Tuning a helical minibinder against a cyanobacterial peptidase A2 protein

The target is a peptidase A2 domain-containing protein from Cyanobacteriota, and the sequence used here may be a single domain of it. Its binding site spans a set of strands and their neighboring loops, with a mixture of aromatic, aliphatic and charged side chains.

Target sequence: MQATVGAIESGDFVRLRLLVDTGASFTILPIQVLKDLGYDIHNPLRRQEIFTGQGRIYAPVVRTSWFNCVGQLIENFEIIAHDIPSPLRLDGLLGMDFLCPFRAVISVSSAEIRYQRR

The binder is a 67-residue miniprotein with two helices.

Starting sequence: PTKKEKIEDLFEQAGESEIIFDFFMERAQREYGDSEKGRIKKREAEERFIRRMESLGEDLIRVLQSN

Predicted starting complex, target first:
Amino acid sequence: MQATVGAIESGDFVRLRLLVDTGASFTILPIQVLKDLGYDIHNPLRRQEIFTGQGRIYAPVVRTSWFNCVGQLIENFEIIAHDIPSPLRLDGLLGMDFLCPFRAVISVSSAEIRYQRR
Amino acid sequence: PTKKEKIEDLFEQAGESEIIFDFFMERAQREYGDSEKGRIKKREAEERFIRRMESLGEDLIRVLQSN
């Protein structure tokens, strides 16, 4: 699934191909991608516990300027910076932190479009 | 990817560019209103959008001319 992530201080962005993973609680992007966009992974918003095939780890979280997927642009979207083994031609994971709010908005889209802003 | 798939991706990129442009126009208005800085930010967003749409048009021509 195609997504775009904005740079911290400019109008620049990158396009990414993400694995949709309903078993993942969080959206995860590669460390170098986020560093190239200007995010400081060494001074993160917080460190988030995540569970991988290799066990439990703590990964930095950055607050992105904006994140867009399937026409849903979310300002200040929090993303975990972590390198995972990716399948061929995939850059990261699209998790339930994006998918759950999107599904809820879709279910009541005629009345509650404003939940897309959160 | 096939020629058809390349063309479909270019249209997807155009749609993404429109969403991003609308976002920057809205942000500029929200943060700065009708001020001089607001006008500068909107112009910057317009220039980025135009440049990207021109690049996508060039890519489309190249795809249409490929074997």

Every structure and every effect on binding described here comes from a computer prediction, with nothing measured in the lab. Each candidate is made from the best design so far, the incumbent, and compared with it. Changes are always in the binder, and residues of the target are identified as such.

1. The first candidate is Phe23→Val, in the first helix, where the phenylalanine rests against the target's Trp66, Leu73 and Glu75. The change is predicted to impair binding severely. No reliable placement of the binder emerges, possibly because valine is too short to cover the surface that the ring spans.

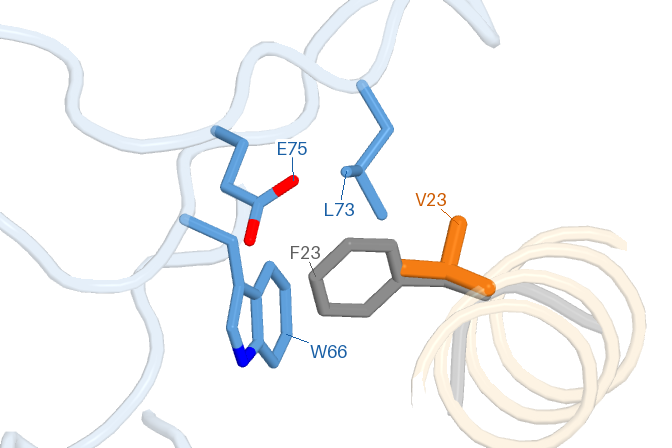
Phe23→Val laid onto the earlier pose, with the old side chain in gray, the new one in orange and the target's Trp66, Leu73 and Glu75 in blue. In every panel, a dashed line is a polar contact in that particular model; the discussion ignores those that don't recur across predictions.

2. Phe23→Ile offers a somewhat larger aliphatic side chain in place of the ring that touches target Trp66, Leu73 and Glu75. This too is expected to hurt badly, and the binding geometry becomes uncertain. Hydrophobicity alone seems insufficient: a branched side chain cannot present the broad, flat face of an aromatic ring.

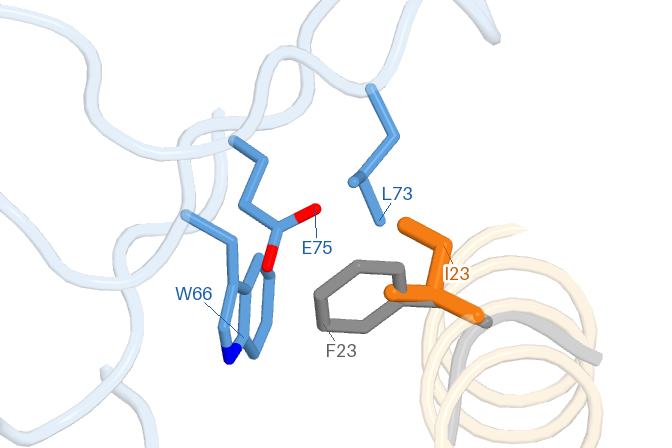
Phe23→Ile overlaid on the earlier pose, beside target Trp66, Leu73 and Glu75.

3. Next comes Asp9→Glu + Phe23→Leu + Arg52→Leu. Asp9 forms a salt bridge with target Arg15, Phe23 covers the patch around target Trp66, and Arg52 reaches from the second helix to target Phe13. Together the changes are predicted to impair binding greatly, leaving no trustworthy model of the complex. Losing the ring is a plausible cause, though either other change could contribute.

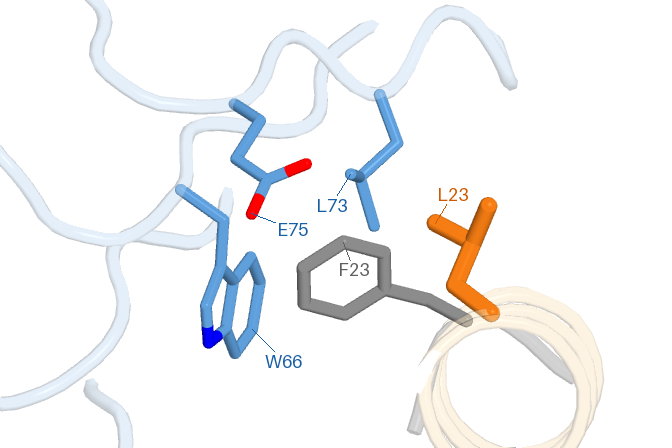
Phe23→Leu in the earlier pose, with target Trp66, Leu73 and Glu75.

4. Phe23→Ser + Glu26→Gly replaces the ring facing target Trp66, Leu73 and Glu75, along with a nearby glutamate that has no stable partner on the target. The pair is expected to hurt severely. The binder finds no convincing position; serine probably leaves the hydrophobic patch bare, and glycine may loosen the helix.

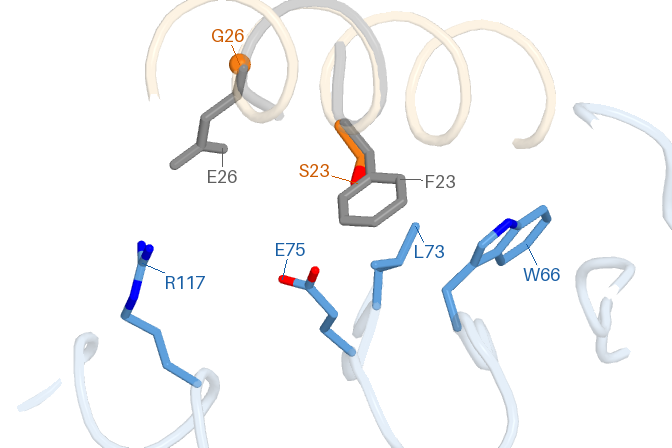
Phe23→Ser + Glu26→Gly laid onto the earlier pose, with target Trp66, Leu73, Glu75 and Arg117.

5. Arg27→Lys alters a first-helix residue that hydrogen bonds to target Ser65 and forms a salt bridge with target Glu75. Predicted binding is essentially unchanged, so the starting design stays. Lysine only grazes target Glu75, which suggests that the arginine's particular polar contacts are dispensable, at least while a long, positive side chain remains.

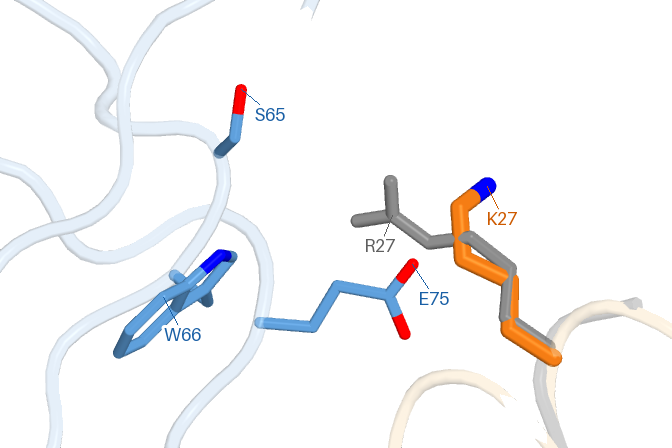
Arg27→Lys beside target Ser65, Trp66 and Glu75.

6. Glu16→Gln + Glu26→Gln + Arg30→Tyr removes charges along the first helix. Glu16 lies against target Arg15 and pairs with its charge, Arg30 pairs with target Glu75, and Glu26 has no lasting contact. This candidate is predicted to impair binding sharply. Its docking is unresolved, but neutral side chains cannot keep those salt bridges, and losing either or both may be responsible.

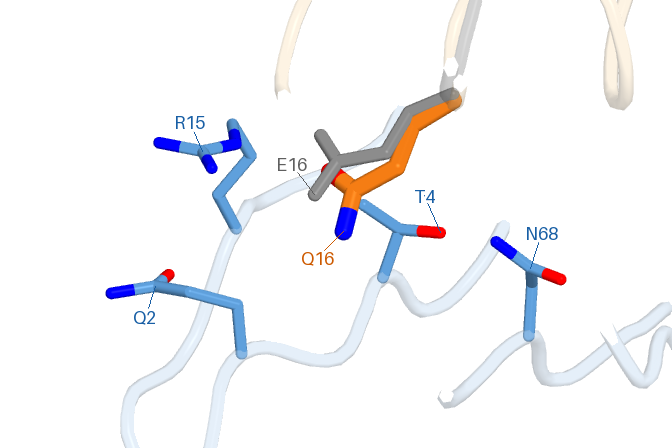
Glu16→Gln overlaid on the earlier pose, among target Gln2, Thr4, Arg15 and Asn68.

7. In Glu26→Asp + Arg27→Lys + Arg48→Pro, the original Glu26 makes no regular contact, Arg27 engages target Ser65 and Glu75, and Arg48 leans on target Gly11. The combination is expected to hurt, and it yields no dependable binding arrangement. Since Lys27 alone is tolerated, suspicion falls on proline disrupting the second helix, or on aspartate, a poorer helix former than glutamate.

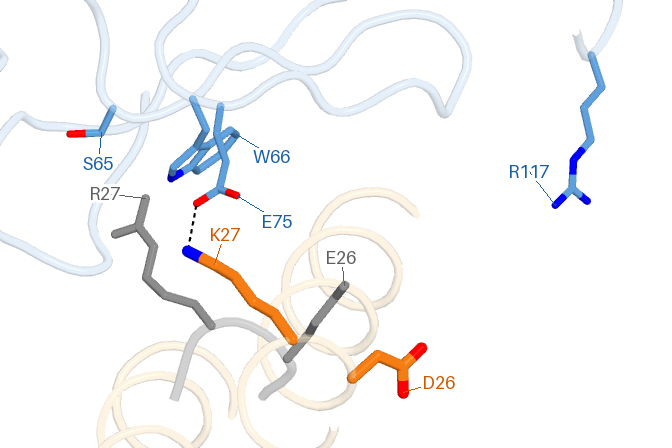
Arg27→Lys + Glu26→Asp with target Ser65, Trp66, Glu75 and Arg117.

8. Ile19→Gln puts a polar amide where the first helix meets target Gly71 and Leu73. On its own, this change is predicted to impair binding heavily. The binder can no longer be placed with confidence, probably because glutamine is a poor substitute for a nonpolar side chain nestled against a leucine.

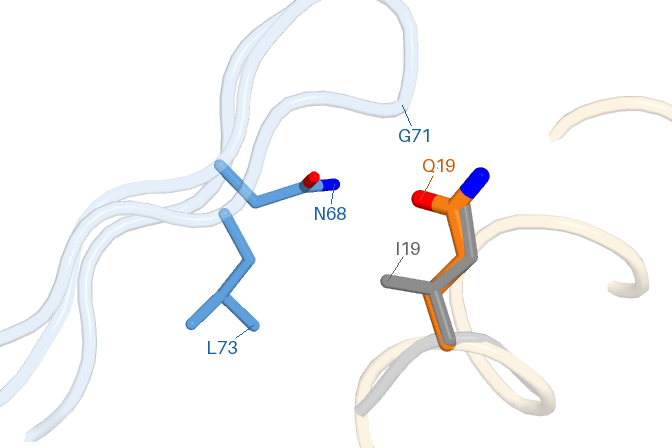
Ile19→Gln in the earlier pose, near target Asn68, Gly71 and Leu73.

9. Glu54→Lys reverses a charge on the second helix, at a position with no consistent target contact. The change is predicted to improve binding, and this candidate becomes the incumbent. Lys54 has no regular partner on the target either, so contacts do not explain the gain; an effect on overall charge or helix stability is possible.

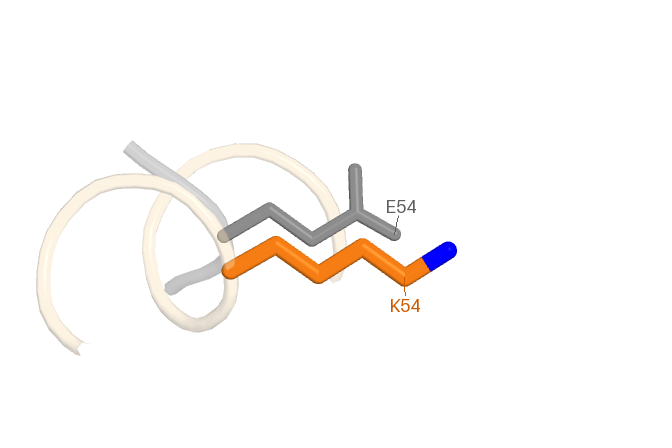
Glu54→Lys, with no target residue near enough to draw.

10. Phe24→Ser + Arg27→His changes a ring that sits against target Gly11 and Trp66, and an arginine that now bonds to target Ser65, backbone included, and pairs with target Glu75. These changes are expected to hurt greatly. No clear binding mode remains, perhaps because the aromatic packing is gone, although histidine's share cannot be separated out.

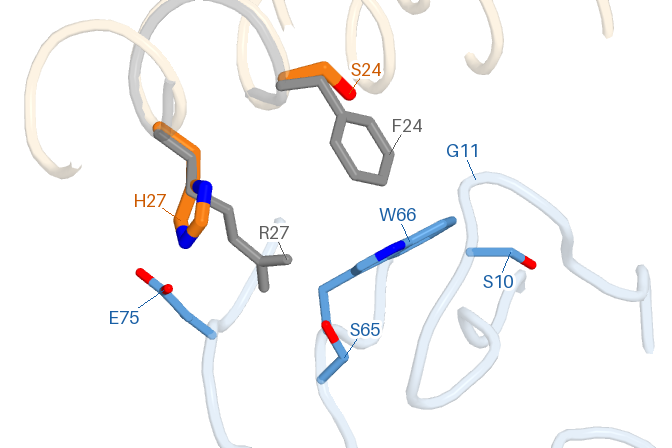
Phe24→Ser + Arg27→His laid onto the earlier pose, with target Ser10, Gly11, Ser65, Trp66 and Glu75.

11. Phe24→Tyr + Arg39→Glu adds a hydroxyl to the ring touching target Gly11 and Trp66, and reverses a second-helix charge outside the interface. The pair is expected to help, and both changes join Lys54 in the incumbent. Tyr24 keeps the packing while adding hydrogen bonds to target Trp66 and the backbone of target Ser10. That makes it an appealing explanation, but Glu39, which has no stable contact, could contribute indirectly.

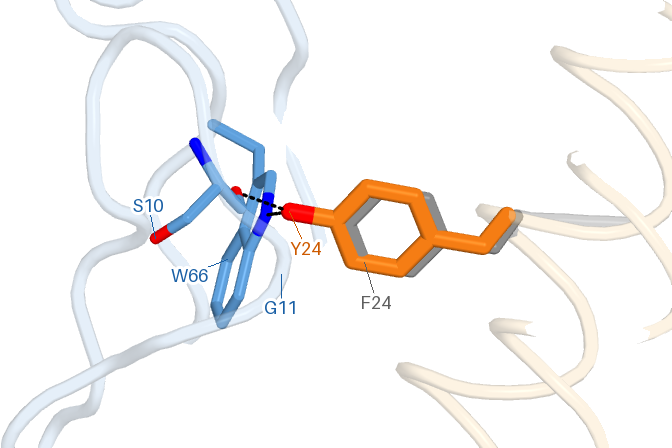
Phe24→Tyr beside target Ser10, Gly11 and Trp66.

12. Ile40→Lys introduces a charge at a second-helix position that does not engage the target. Binding is predicted to stay about the same, and the incumbent keeps its isoleucine. The lysine also remains out of the interface, consistent with a position that has little influence on recognition.

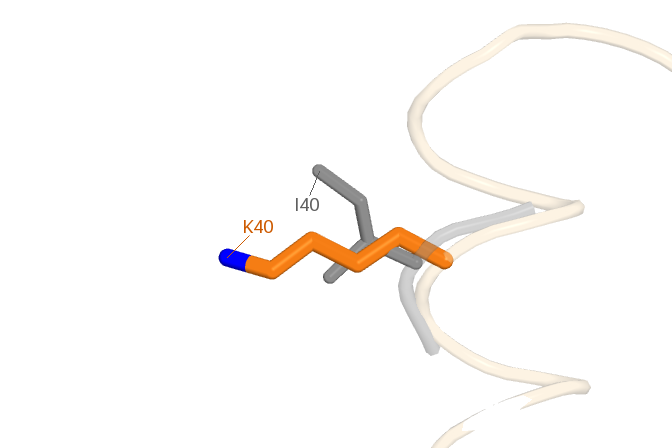
Ile40→Lys, with no target residue close enough to show.

13. Glu12→Lys + Gln13→Met + Phe23→Asn runs along the first helix. Glu12 brushes target Gln2 and Arg15, Gln13 lies against that same arginine, and Phe23 covers target Trp66, Leu73 and Glu75. The set is predicted to impair binding drastically, with no well-defined complex. Another lost ring fits the earlier pattern, though Lys12 might also repel target Arg15.

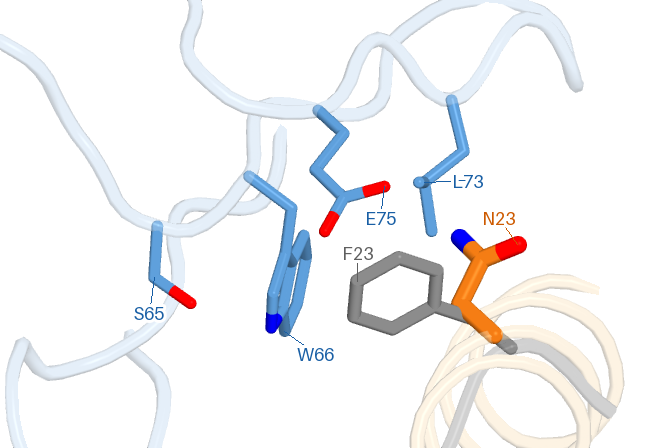
Phe23→Asn overlaid on the earlier pose, with target Ser65, Trp66, Leu73 and Glu75.

14. In Pro1→Met + Ser17→Asn + Glu31→Asp, neither the terminal proline nor the first-helix serine has a persistent contact, while Glu31 sits near the like charge of target Glu75. This candidate is predicted to improve binding and takes over as the incumbent. Asn17 lightly touches target Phe13, and Met1 and Asp31 make no regular contact. Elsewhere, Arg52 gains a hydrogen bond to the backbone of target Gly11, while Arg27 loses its bond to the backbone of target Ser65. The shorter aspartate may ease repulsion, but no single change can be credited.

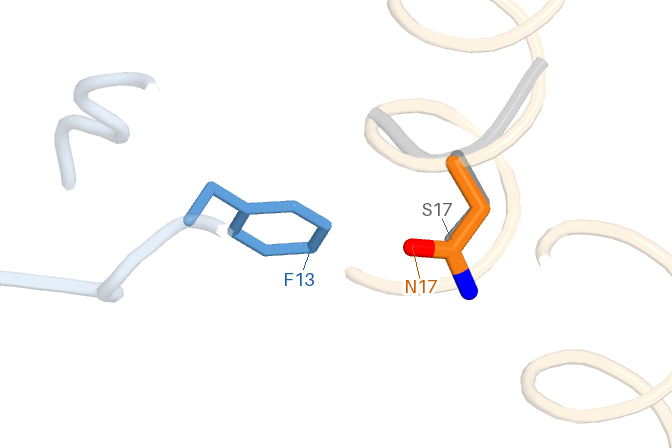
Ser17→Asn next to target Phe13.

15. Phe23→Tyr + Arg52→Phe modifies the ring on target Trp66, Leu73 and Glu75, and replaces the arginine that contacts target Gly11 and Phe13. The pair is expected to hurt. Tyr23 retains the packing and adds a hydrogen bond to target Glu75, and the binder's Ile20 picks up target Thr4, but Phe52 keeps none of the arginine's contacts. That loss may outweigh the additions, or the hydroxyl may carry a cost of its own.

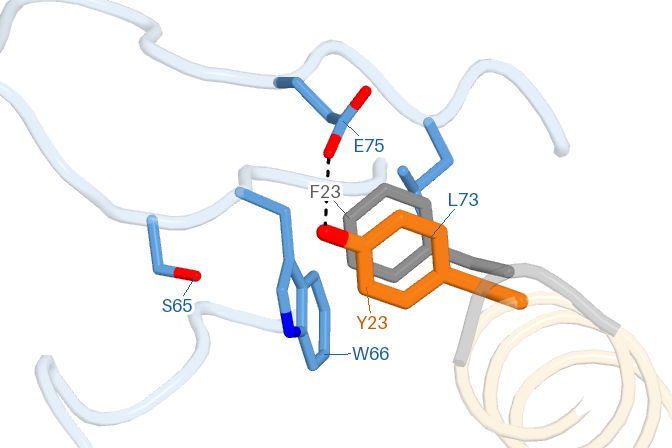
Phe23→Tyr among target Ser65, Trp66, Leu73 and Glu75.

16. Asp9→Glu + Gln13→Glu + Phe21→Tyr alters the aspartate paired with target Arg15, the glutamine resting on it, and a first-helix ring with no settled contact. These changes are predicted to impair binding strongly. Glu9 switches its salt bridge to target Arg17, Glu13 still touches target Arg15, and Tyr21 stays unengaged. The binder's Glu16 stops packing against target Arg15, although Arg27 regains its backbone bond to target Ser65. Extra negative charge seems no substitute for the original fit around the arginine.

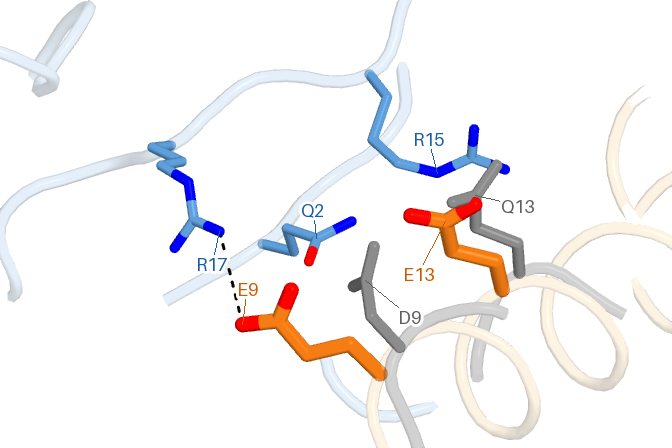
Gln13→Glu + Asp9→Glu with target Gln2, Arg15 and Arg17.

17. Phe23→Val + Arg27→Gly shrinks both the residue covering target Trp66, Leu73 and Glu75 and the one bonded to target Ser65. The candidate is expected to hurt binding severely, and its position on the target is unclear. Val23 alone does similar predicted damage in the starting design, so it may be sufficient here, with glycine possibly weakening the helix too.

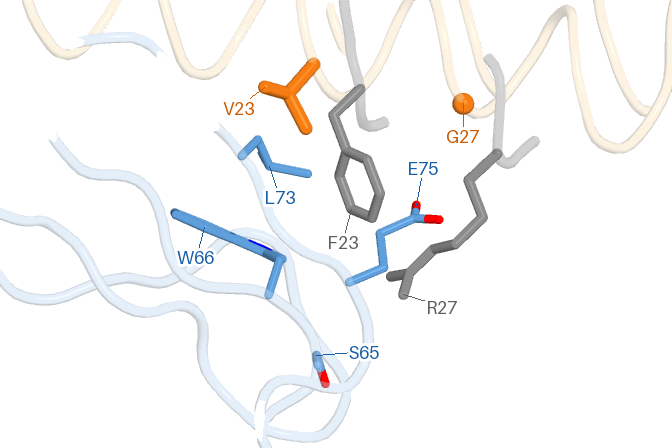
Phe23→Val + Arg27→Gly near target Ser65, Trp66, Leu73 and Glu75.

18. Gln65→Asn shortens a side chain near the end of the second helix, where the glutamine has no sustained target contact. The change is expected to make no real difference and is not kept. Asparagine likewise stays clear of the target, which probably accounts for the neutral result.

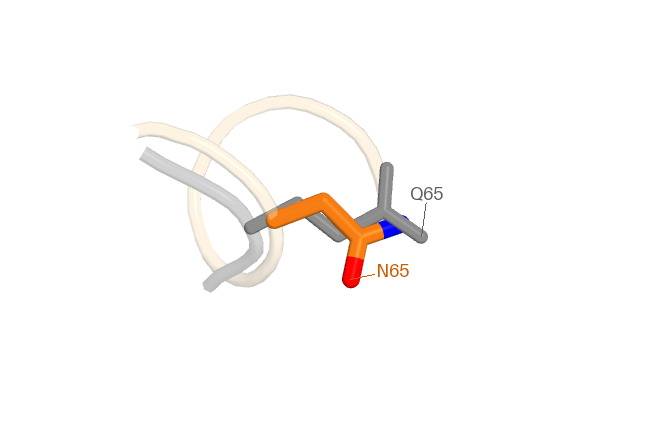
Gln65→Asn, with no target residue within drawing range.

The best design is candidate 14, which is predicted to bind far better than the start. It carries Pro1→Met + Ser17→Asn + Phe24→Tyr + Glu31→Asp + Arg39→Glu + Glu54→Lys.

Final sequence: MTKKEKIEDLFEQAGENEIIFDFYMERAQRDYGDSEKGEIKKREAEERFIRRMKSLGEDLIRVLQSN

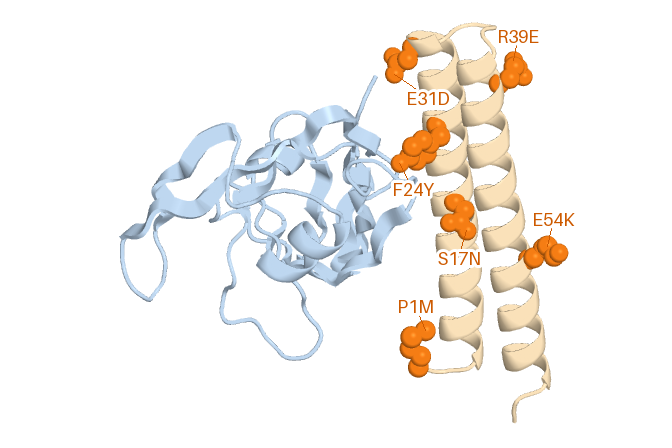
The whole final complex, with the target in pale blue, the binder in pale orange and side chains that differ from the start as orange spheres.

For this target, the predictions favor a helix with a hydrophobic center: Ile19 against target Gly71 and Leu73, Ile20 against target Phe13 and Trp66, and aromatic rings at positions 23 and 24 sharing that tryptophan. Single changes support Phe23 and Ile19 most directly, while Ile20 is never varied. At position 24 the favored design has tyrosine, which both packs against target Trp66 and hydrogen bonds to it.

Around that center, the models favor complementary polar residues. Asp9, Gln13 and Glu16 gather at target Arg15, Arg30 pairs with target Glu75, and Arg48 and Arg52 reach the region of target Gly11 and Phe13. The evidence for these comes from combined changes, as it does for Asp31 in place of a glutamate close to target Glu75. Position 27 accepts arginine or lysine, and Lys54 is expected to help without a direct contact.

Above all, the predictions argue against a nonaromatic residue at position 23 or a polar one such as glutamine at position 19. More tentatively, they disfavor removing the ring at position 24, neutralizing the flanking salt bridges, rearranging the partners of target Arg15, replacing Arg52 with a hydrophobic residue, and putting glycine or proline into the helices.